# Editing a minibinder against a KTSC domain-containing protein

The surface in question is a largely helical face of a KTSC domain-containing protein from Bacteroidota, where aliphatic and aromatic side chains lie among charged ones. The binder is a helical miniprotein of 81 residues. All structures and binding outcomes here come from computation, and none from experiment.

Target sequence: MKRINEYRKLFGIEKEIDLKVLKKSYRDLVKEWHPDKFQEGDSKREEAEINSRKIIDGYHFLVSIAPETKAANLEAYTETINNSGIADYHHKGLLLEITFMDGSTYEYFGVTKQVYIKMVNSNTVNRFAKRMIYPKYNYRQSKKQLQEA

Starting binder: GEAEQEALETFFDLYDLLEDAYEASKSEEEFEKVKEKIFEKVLKEYGVSADEASEDPEKLMEVALALSYKIILYLDELENQ

This is the structural model for those sequences.
Amino acid sequence: MKRINEYRKLFGIEKEIDLKVLKKSYRDLVKEWHPDKFQEGDSKREEAEINSRKIIDGYHFLVSIAPETKAANLEAYTETINNSGIADYHHKGLLLEITFMDGSTYEYFGVTKQVYIKMVNSNTVNRFAKRMIYPKYNYRQSKKQLQEA
Amino acid sequence: GEAEQEALETFFDLYDLLEDAYEASKSEEEFEKVKEKIFEKVLKEYGVSADEASEDPEKLMEVALALSYKIILYLDELENQ
């Protein structure tokens, strides 16, 4: 259930993805379909549980491909990963957090412990990240580091 | 795994909503009281502590979804004031 067209239909987004419109649609969909809206034993509660999961998955996917997300992140992100070394890293659950020498911090989603261990045990963590992390995982800048210099 | 990834994504969605609610709130004190009440109610309904939920990806996802819903309702109230 990861096809872009299915998520676009769910969120009612036919044109370019505007993040403000998408976030509003997300909030409306969660209000409509959250299981707590329906009583135990109601057949719609089971449907609501299924739809709530689709809504969360769809929201994250659409945010990740939105032109605003790509544009806002691309220039700063590209400069950081090309020009700044890794200062520190931390892994918990499926989240890999990398702090760069320029002071920025980025979070990478879906990085397993096995991938993290391979990175830490590599001879060249910077090269490993360039090959195996930066191009392969969805990311966001940490909100603590969202200020522009 | 896939379940752990979904839980983390849901958890980060929750924290985005919490930041939005904090910025929309009229005071930090009121925000913290509302947040505390929402967290307490949801954790009690699920019969878990925050630590227990953080250790179980499926439980974390369920709790985070429930929290997100209530925070969205609160955020709507703030924005319609």

Each design applies edits to the incumbent, the best binder so far, and is compared with it. The first incumbent is the starting binder, which cannot be placed on the target with confidence.

## 1. Q5M and A66Q

Q5M in the binder's helix 1 and A66Q in helix 4 leave predicted binding about the same. One site becomes more hydrophobic and the other more polar, but the placement stays uncertain, so no contacts can be assigned. Neither edit is kept.

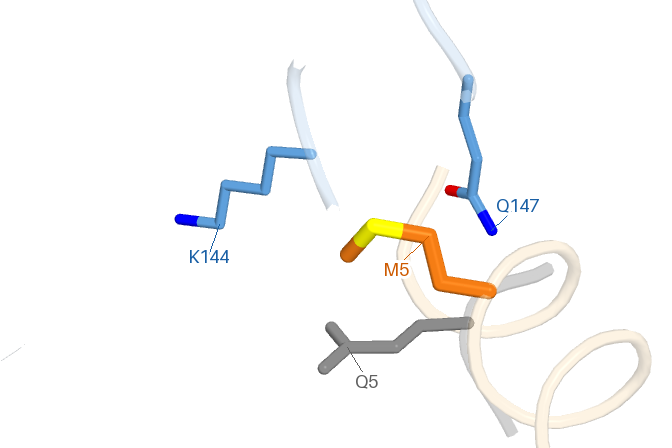
Q5M near target K144 and Q147, with the old side chain in gray, the new one in orange and target residues in blue. Dashes in these pictures mark polar contacts in a single prediction; the text follows the consensus of the predictions, so the two can differ.

## 2. M61F

M61F, in helix 4, makes no appreciable difference to predicted binding. Exchanging a flexible side chain for an aromatic ring does not settle the binder in place, and the edit is set aside.

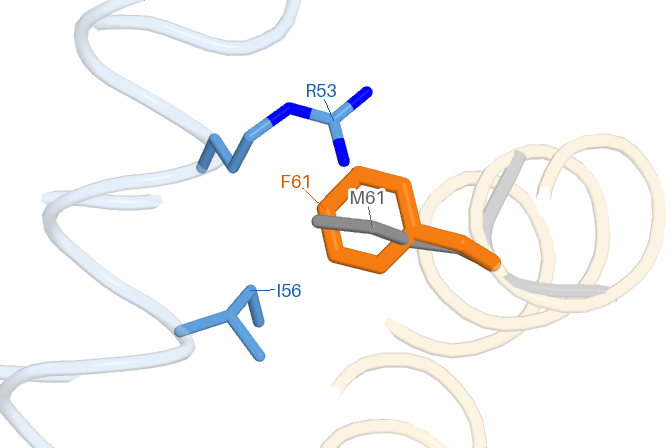
M61F with target R53 and I56.

## 3. D20T and I72V

D20T in helix 1 and I72V in helix 4 are predicted to impair binding. They remove a negative charge and shorten a hydrophobic side chain, but without a reliable pose the loss cannot be traced to either. The starting binder remains the incumbent.

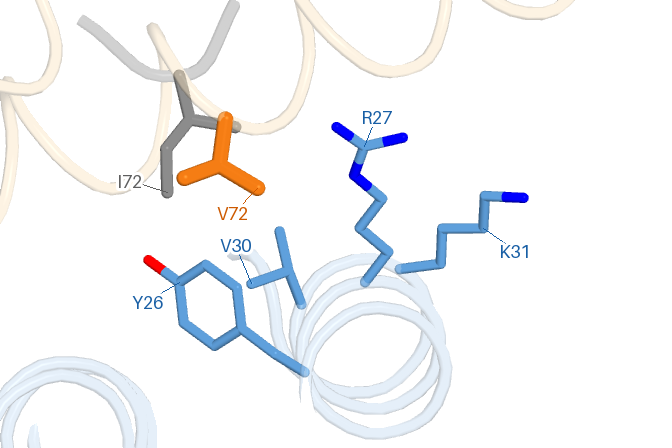
I72V with target Y26, R27, V30 and K31.

## 4. F12Y and E62S

With F12Y in helix 1 and E62S in helix 4, predicted binding is essentially unchanged. Adding a hydroxyl to one side chain and removing the charge from another leaves the pose unresolved. Both edits are dropped.

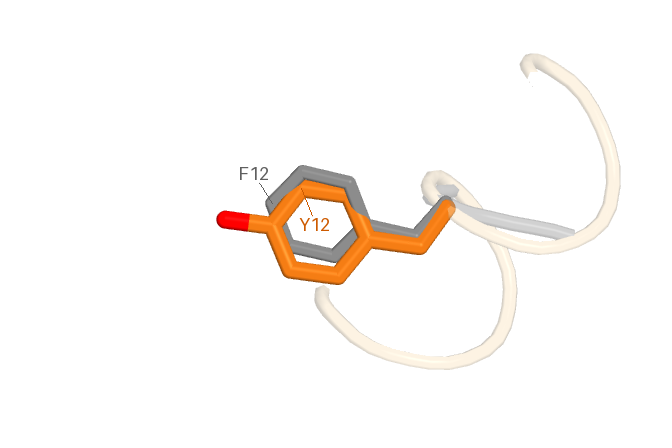
F12Y, with no target residue close enough to be drawn.

## 5. E55K and L65Y

E55K in helix 3 and L65Y in helix 4 are predicted to improve binding. The binder now takes a defined position. Its Y65 nestles against target V30, H34, S52 and I56 and hydrogen-bonds to S52, while its K55 makes no lasting contact.

Tyrosine offers a broad ring with a polar tip, which suits this partly hydrophobic patch. It is the likelier cause, although the edits are not tested separately. Both enter the new incumbent.

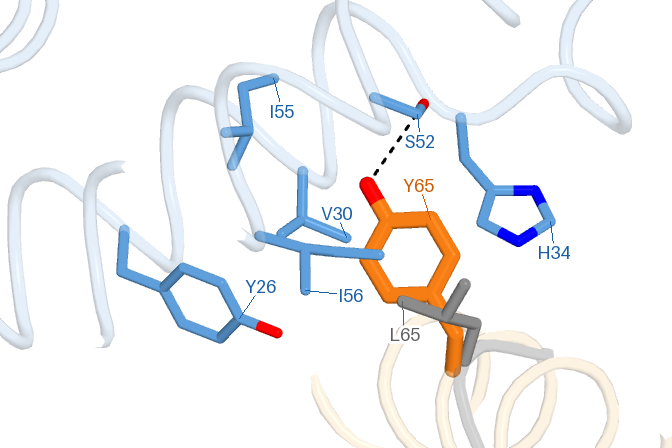
L65Y with target Y26, V30, H34, S52, I55 and I56.

## 6. E9K, D13A and M61F

Combining E9K and D13A in helix 1 with M61F in helix 4 is predicted to improve binding. Binder E9 had a salt bridge to target K143 and a hydrogen bond to H60; K9 instead pairs with target D57 while still touching H60. Binder A13 gives up the aspartate's hydrogen bond to H60 and sits against target Y26 as well as Y59. Binder F61 extends the methionine's contact with target R53 to S52 and I56.

The pose shifts: binder Y65 loses its hydrogen bond but reaches target P35, T10 meets target I56, and E58 pairs with target R53. This comparison cannot divide the credit, and all three edits carry forward.

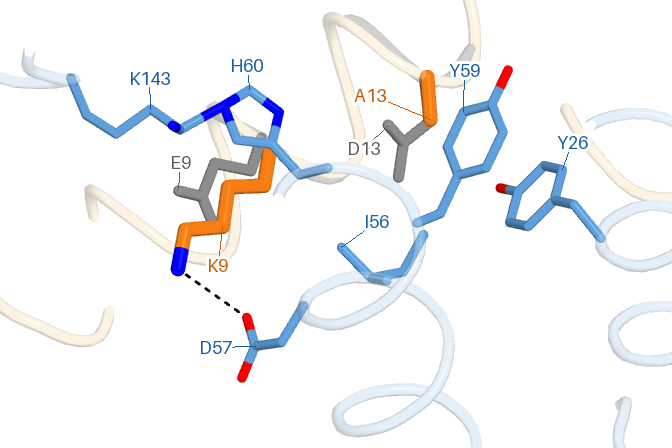
E9K and D13A with target Y26, I56, D57, Y59, H60 and K143.

## 7. T10A

On its own, T10A in helix 1 is predicted to improve binding. Alanine touches target I56, as threonine did. Nearby, binder K9 and F12 gain packing against target D57 and H60 respectively, while the salt bridge from binder E58 to target R53 disappears.

A small residue that favors helices may let helix 1 sit more snugly. A10 joins the incumbent.

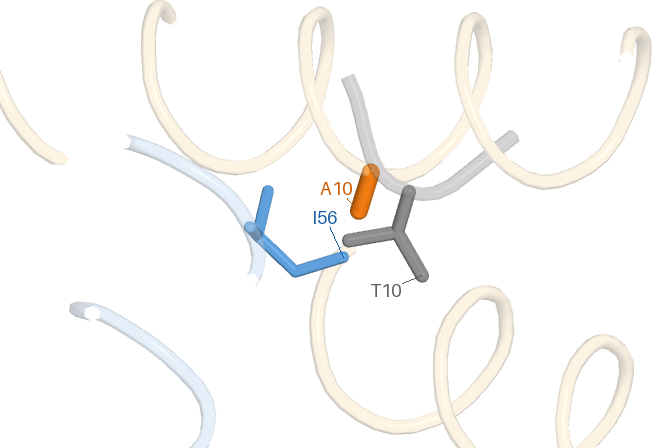
T10A with target I56.

## 8. F12H

F12H, in helix 1, has little effect on predicted binding. The phenylalanine lay against target H60, whereas the more polar histidine touches target L146. Binder E6 loses its salt bridge to target R53, and K9 its packing against target D57. The contacts do not explain why these losses cost so little. The incumbent keeps F12.

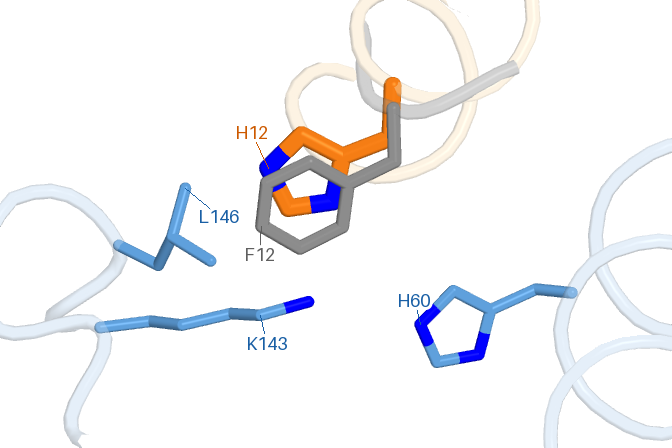
F12H with target H60, K143 and L146.

## 9. E6Q and E45Q

E6Q in helix 1 and E45Q in helix 2 are together predicted to improve binding. Binder E6 formed a salt bridge with target R53 but lay close to the negative D57. Q6 still rests against R53 and hydrogen-bonds to its backbone and to D57. Likewise, binder E45 sat near target D36, and Q45 hydrogen-bonds to it.

Glutamine keeps the reach of glutamate while dropping the charge and adding a hydrogen-bond donor. Relief of repulsion plausibly outweighs the lost salt bridge, though each edit's share is unknown. Both are kept.

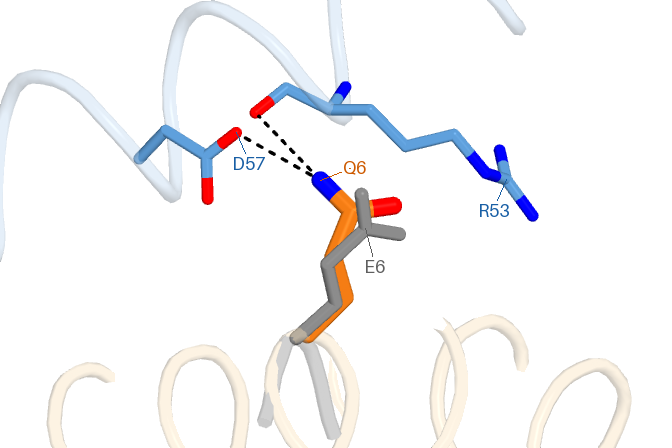
E6Q with target R53 and D57.

## 10. A10I and F61H

A10I in helix 1, paired with F61H in helix 4, is predicted to impair binding. Binder I10 still touches target I56. Binder H61 hydrogen-bonds to target S52 and stays against R53, but loses I56.

The pose shifts, and binder Q6 parts from target R53 and D57. New salt bridges, from binder D20 to target R27 and binder E58 to target R53, do not compensate. Extra bulk at 10 or polarity at 61 could be responsible, and the incumbent stands.

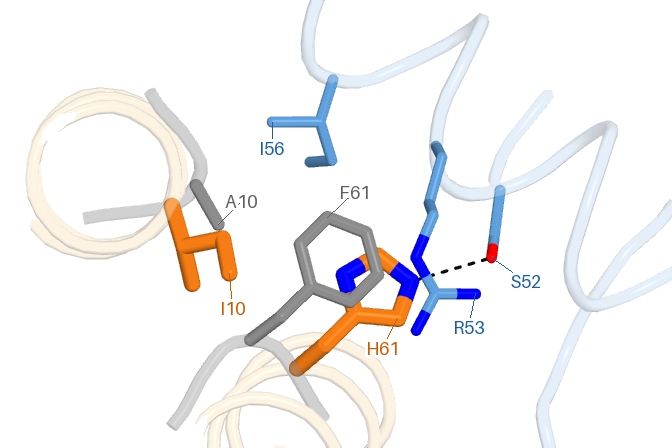
F61H and A10I with target S52, R53 and I56.

## 11. K9F and Y65I

Predicted binding is impaired by K9F in helix 1 with Y65I in helix 4. Binder F9 touches target I56 and H60 but cannot form lysine's salt bridge to D57. Binder I65 retains only target I56 from the broad patch that tyrosine covered.

As the pose moves, binder F12 leaves target H60 and V63, and Q6 loses its hydrogen bond to the R53 backbone. Hydrophobicity alone seems a poor substitute for matching charge and shape. Neither edit is retained.

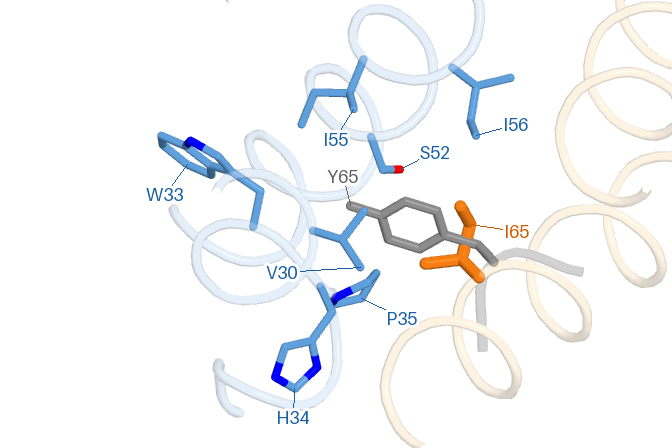
Y65I with target V30, W33, H34, P35, S52, I55 and I56.

## 12. G1S and F11E

G1S at the binder's N terminus and F11E in helix 1 leave predicted binding much as it was. Neither position has a persistent target contact before or after, which probably explains why even replacing a ring with a charge is tolerated. The incumbent is unchanged.

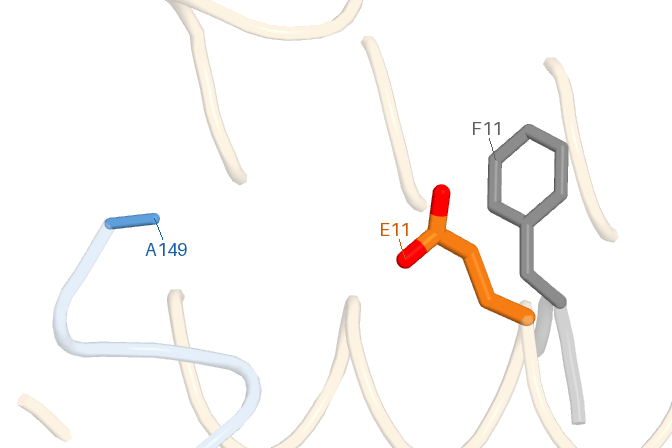
F11E with target A149.

## 13. F11M and D16L

For F11M and D16L, both in helix 1, the prediction is no real change in binding. Binder M11 only grazes target L146. Binder L16 trades the aspartate's hydrogen bond to target Y59 for packing against Y59 and V63, apparently an even exchange. Neither edit goes forward.

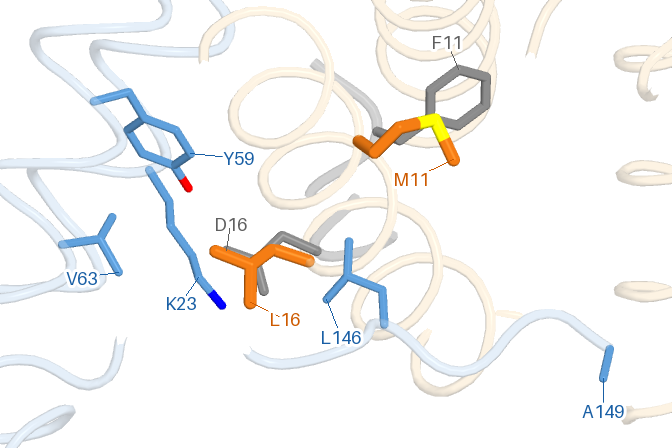
D16L and F11M with target K23, Y59, V63, L146 and A149.

## 14. F61M

Restoring methionine in helix 4 with F61M is predicted to impair binding sharply. M61 still touches target R53 and I56 but loses S52, and binder L17 comes away from target Y26.

This single edit shows that F61 matters in the incumbent, perhaps because its rigid ring fills the site more completely. The same ring made no difference in design 2, so its value seems to depend on the rest of the interface being in place. F61 stays.

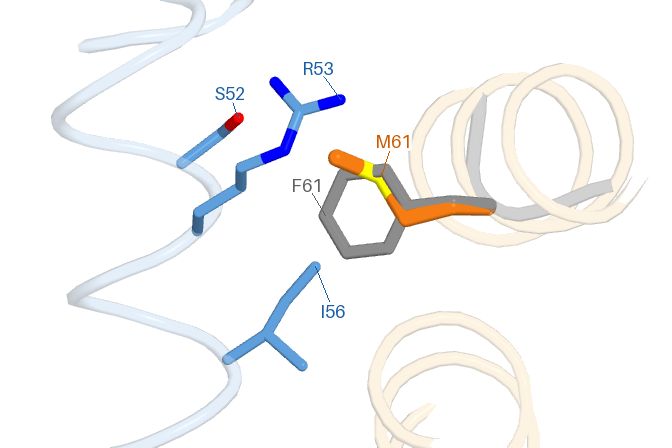
F61M with target S52, R53 and I56.

## 15. A66H

A66H, in helix 4, is predicted to be roughly neutral for binding. Alanine only brushed target H34, while histidine lies against it and hydrogen-bonds to target D36. These added contacts bring no evident gain, and the incumbent keeps alanine.

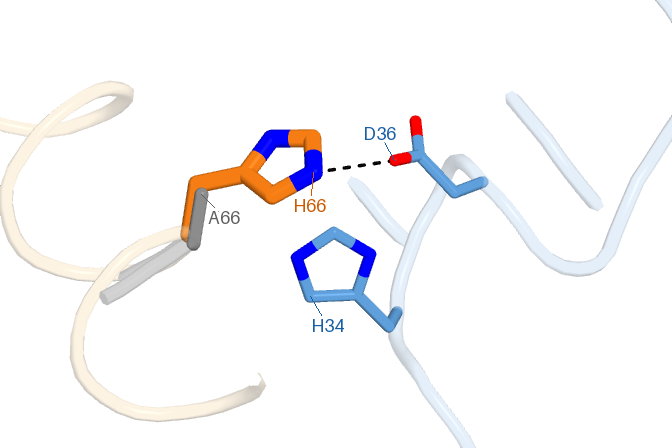
A66H with target H34 and D36.

## 16. A10T and L17Y

A10T and L17Y, both in helix 1, are predicted to impair binding greatly. Binder T10 still meets target I56. Binder Y17 keeps leucine's contacts with target Y26 and R27 and adds K23, including a hydrogen bond to its backbone.

Elsewhere, binder F12 loses target V63 and F61 loses target I56, while the salt bridge from binder E58 to target R53 returns. The larger side chains may prop the binder away. A10T undoes the favorable edit of design 7, so L17Y need not bear all the blame. Both are discarded.

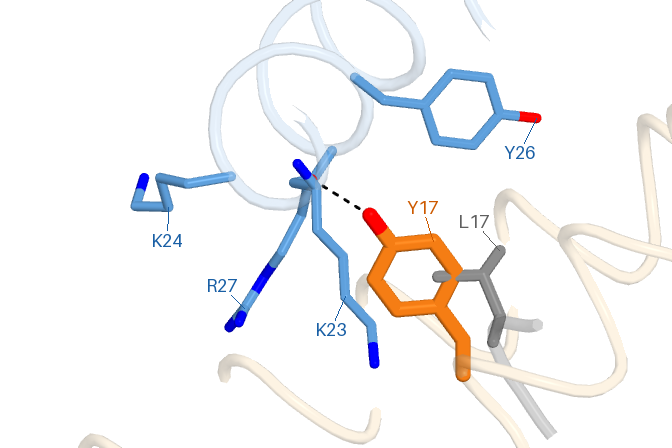
L17Y with target K23, K24, Y26 and R27.

## 17. A13V and D76L

With A13V in helix 1 and D76L in helix 4, binding is predicted to be severely impaired, and the binder can no longer be placed reliably. In the incumbent, A13 fits against target Y26 and Y59, and D76 forms salt bridges with target R27 and K31. Valine may crowd the tyrosines, and leucine cannot pair with positive charges. Either could explain the loss, and neither is adopted.

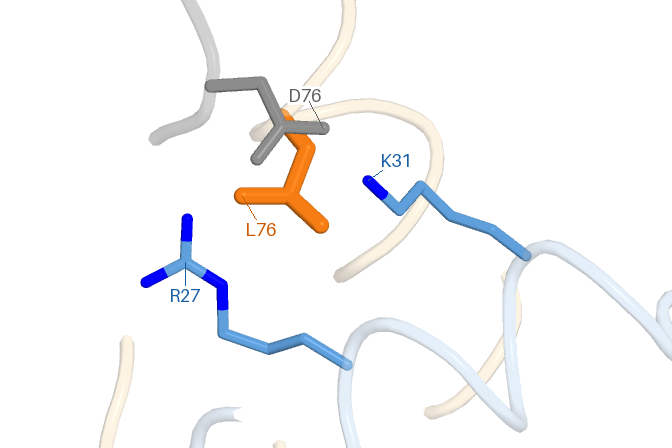
D76L with target R27 and K31.

## 18. F11W, F61W and D76I

F11W in helix 1, with F61W and D76I in helix 4, is predicted to impair binding heavily. The pose again becomes uncertain. Binder F11 had no stable contact to lose, but tryptophan at 61 may be too large for the site by target S52, R53 and I56, and I76 cannot pair with target R27 and K31. The causes cannot be separated, and the incumbent holds.

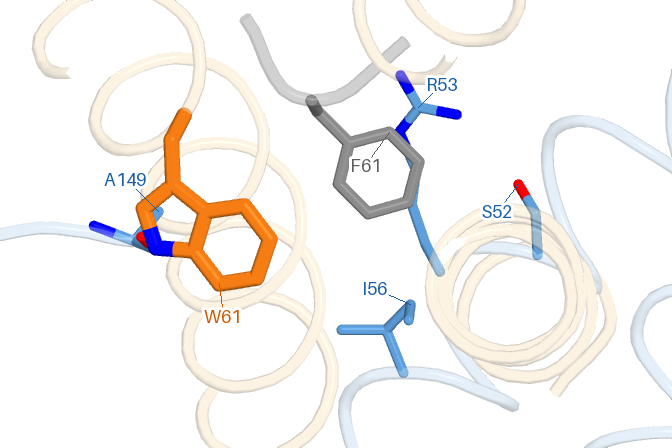
F61W with target S52, R53, I56 and A149.

## The best design and what the target wants

Design 9 is the best overall, carrying E6Q, E9K, T10A, D13A, E45Q, E55K, M61F and L65Y. It is predicted to bind far better than the starting binder, with a confidently modelled interface.

Final binder: GEAEQQALKAFFALYDLLEDAYEASKSEEEFEKVKEKIFEKVLKQYGVSADEASKDPEKLFEVAYALSYKIILYLDELENQ

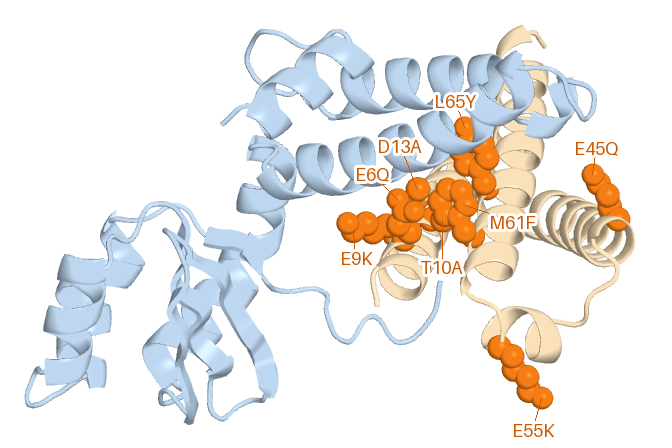
The final complex, with the target in pale blue, the binder in pale orange and side chains that differ from the start as orange spheres.

The predictions favor an interface carried by binder helices 1 and 4. Helix 4 supplies aromatic rings: F61 against target S52, R53 and I56, and Y65 across target V30, H34, P35, S52 and I56. Binder Y69 and I72 extend the packing toward target K31 and R27. Helix 1 does best with small residues, A10 against target I56 and A13 against target Y26 and Y59, flanked by the hydrophobic F12 and L17.

Around this core, the predictions favor complementary polar groups. Binder K9 and Q6 suit target D57, and Q45 suits target D36. Acidic binder residues face the basic patch, with D20 at target K23, D76 at R27 and K31, and E79 at R27.

The evidence from single edits is clearest for A10 and F61. Combined edits also argue against enlarging binder positions 13 and 17, replacing Y65 with an aliphatic residue, making K9 or D76 hydrophobic, and placing acids beside target D36 or D57. Extra contacts alone, as at binder position 66, are no assurance of better predicted binding.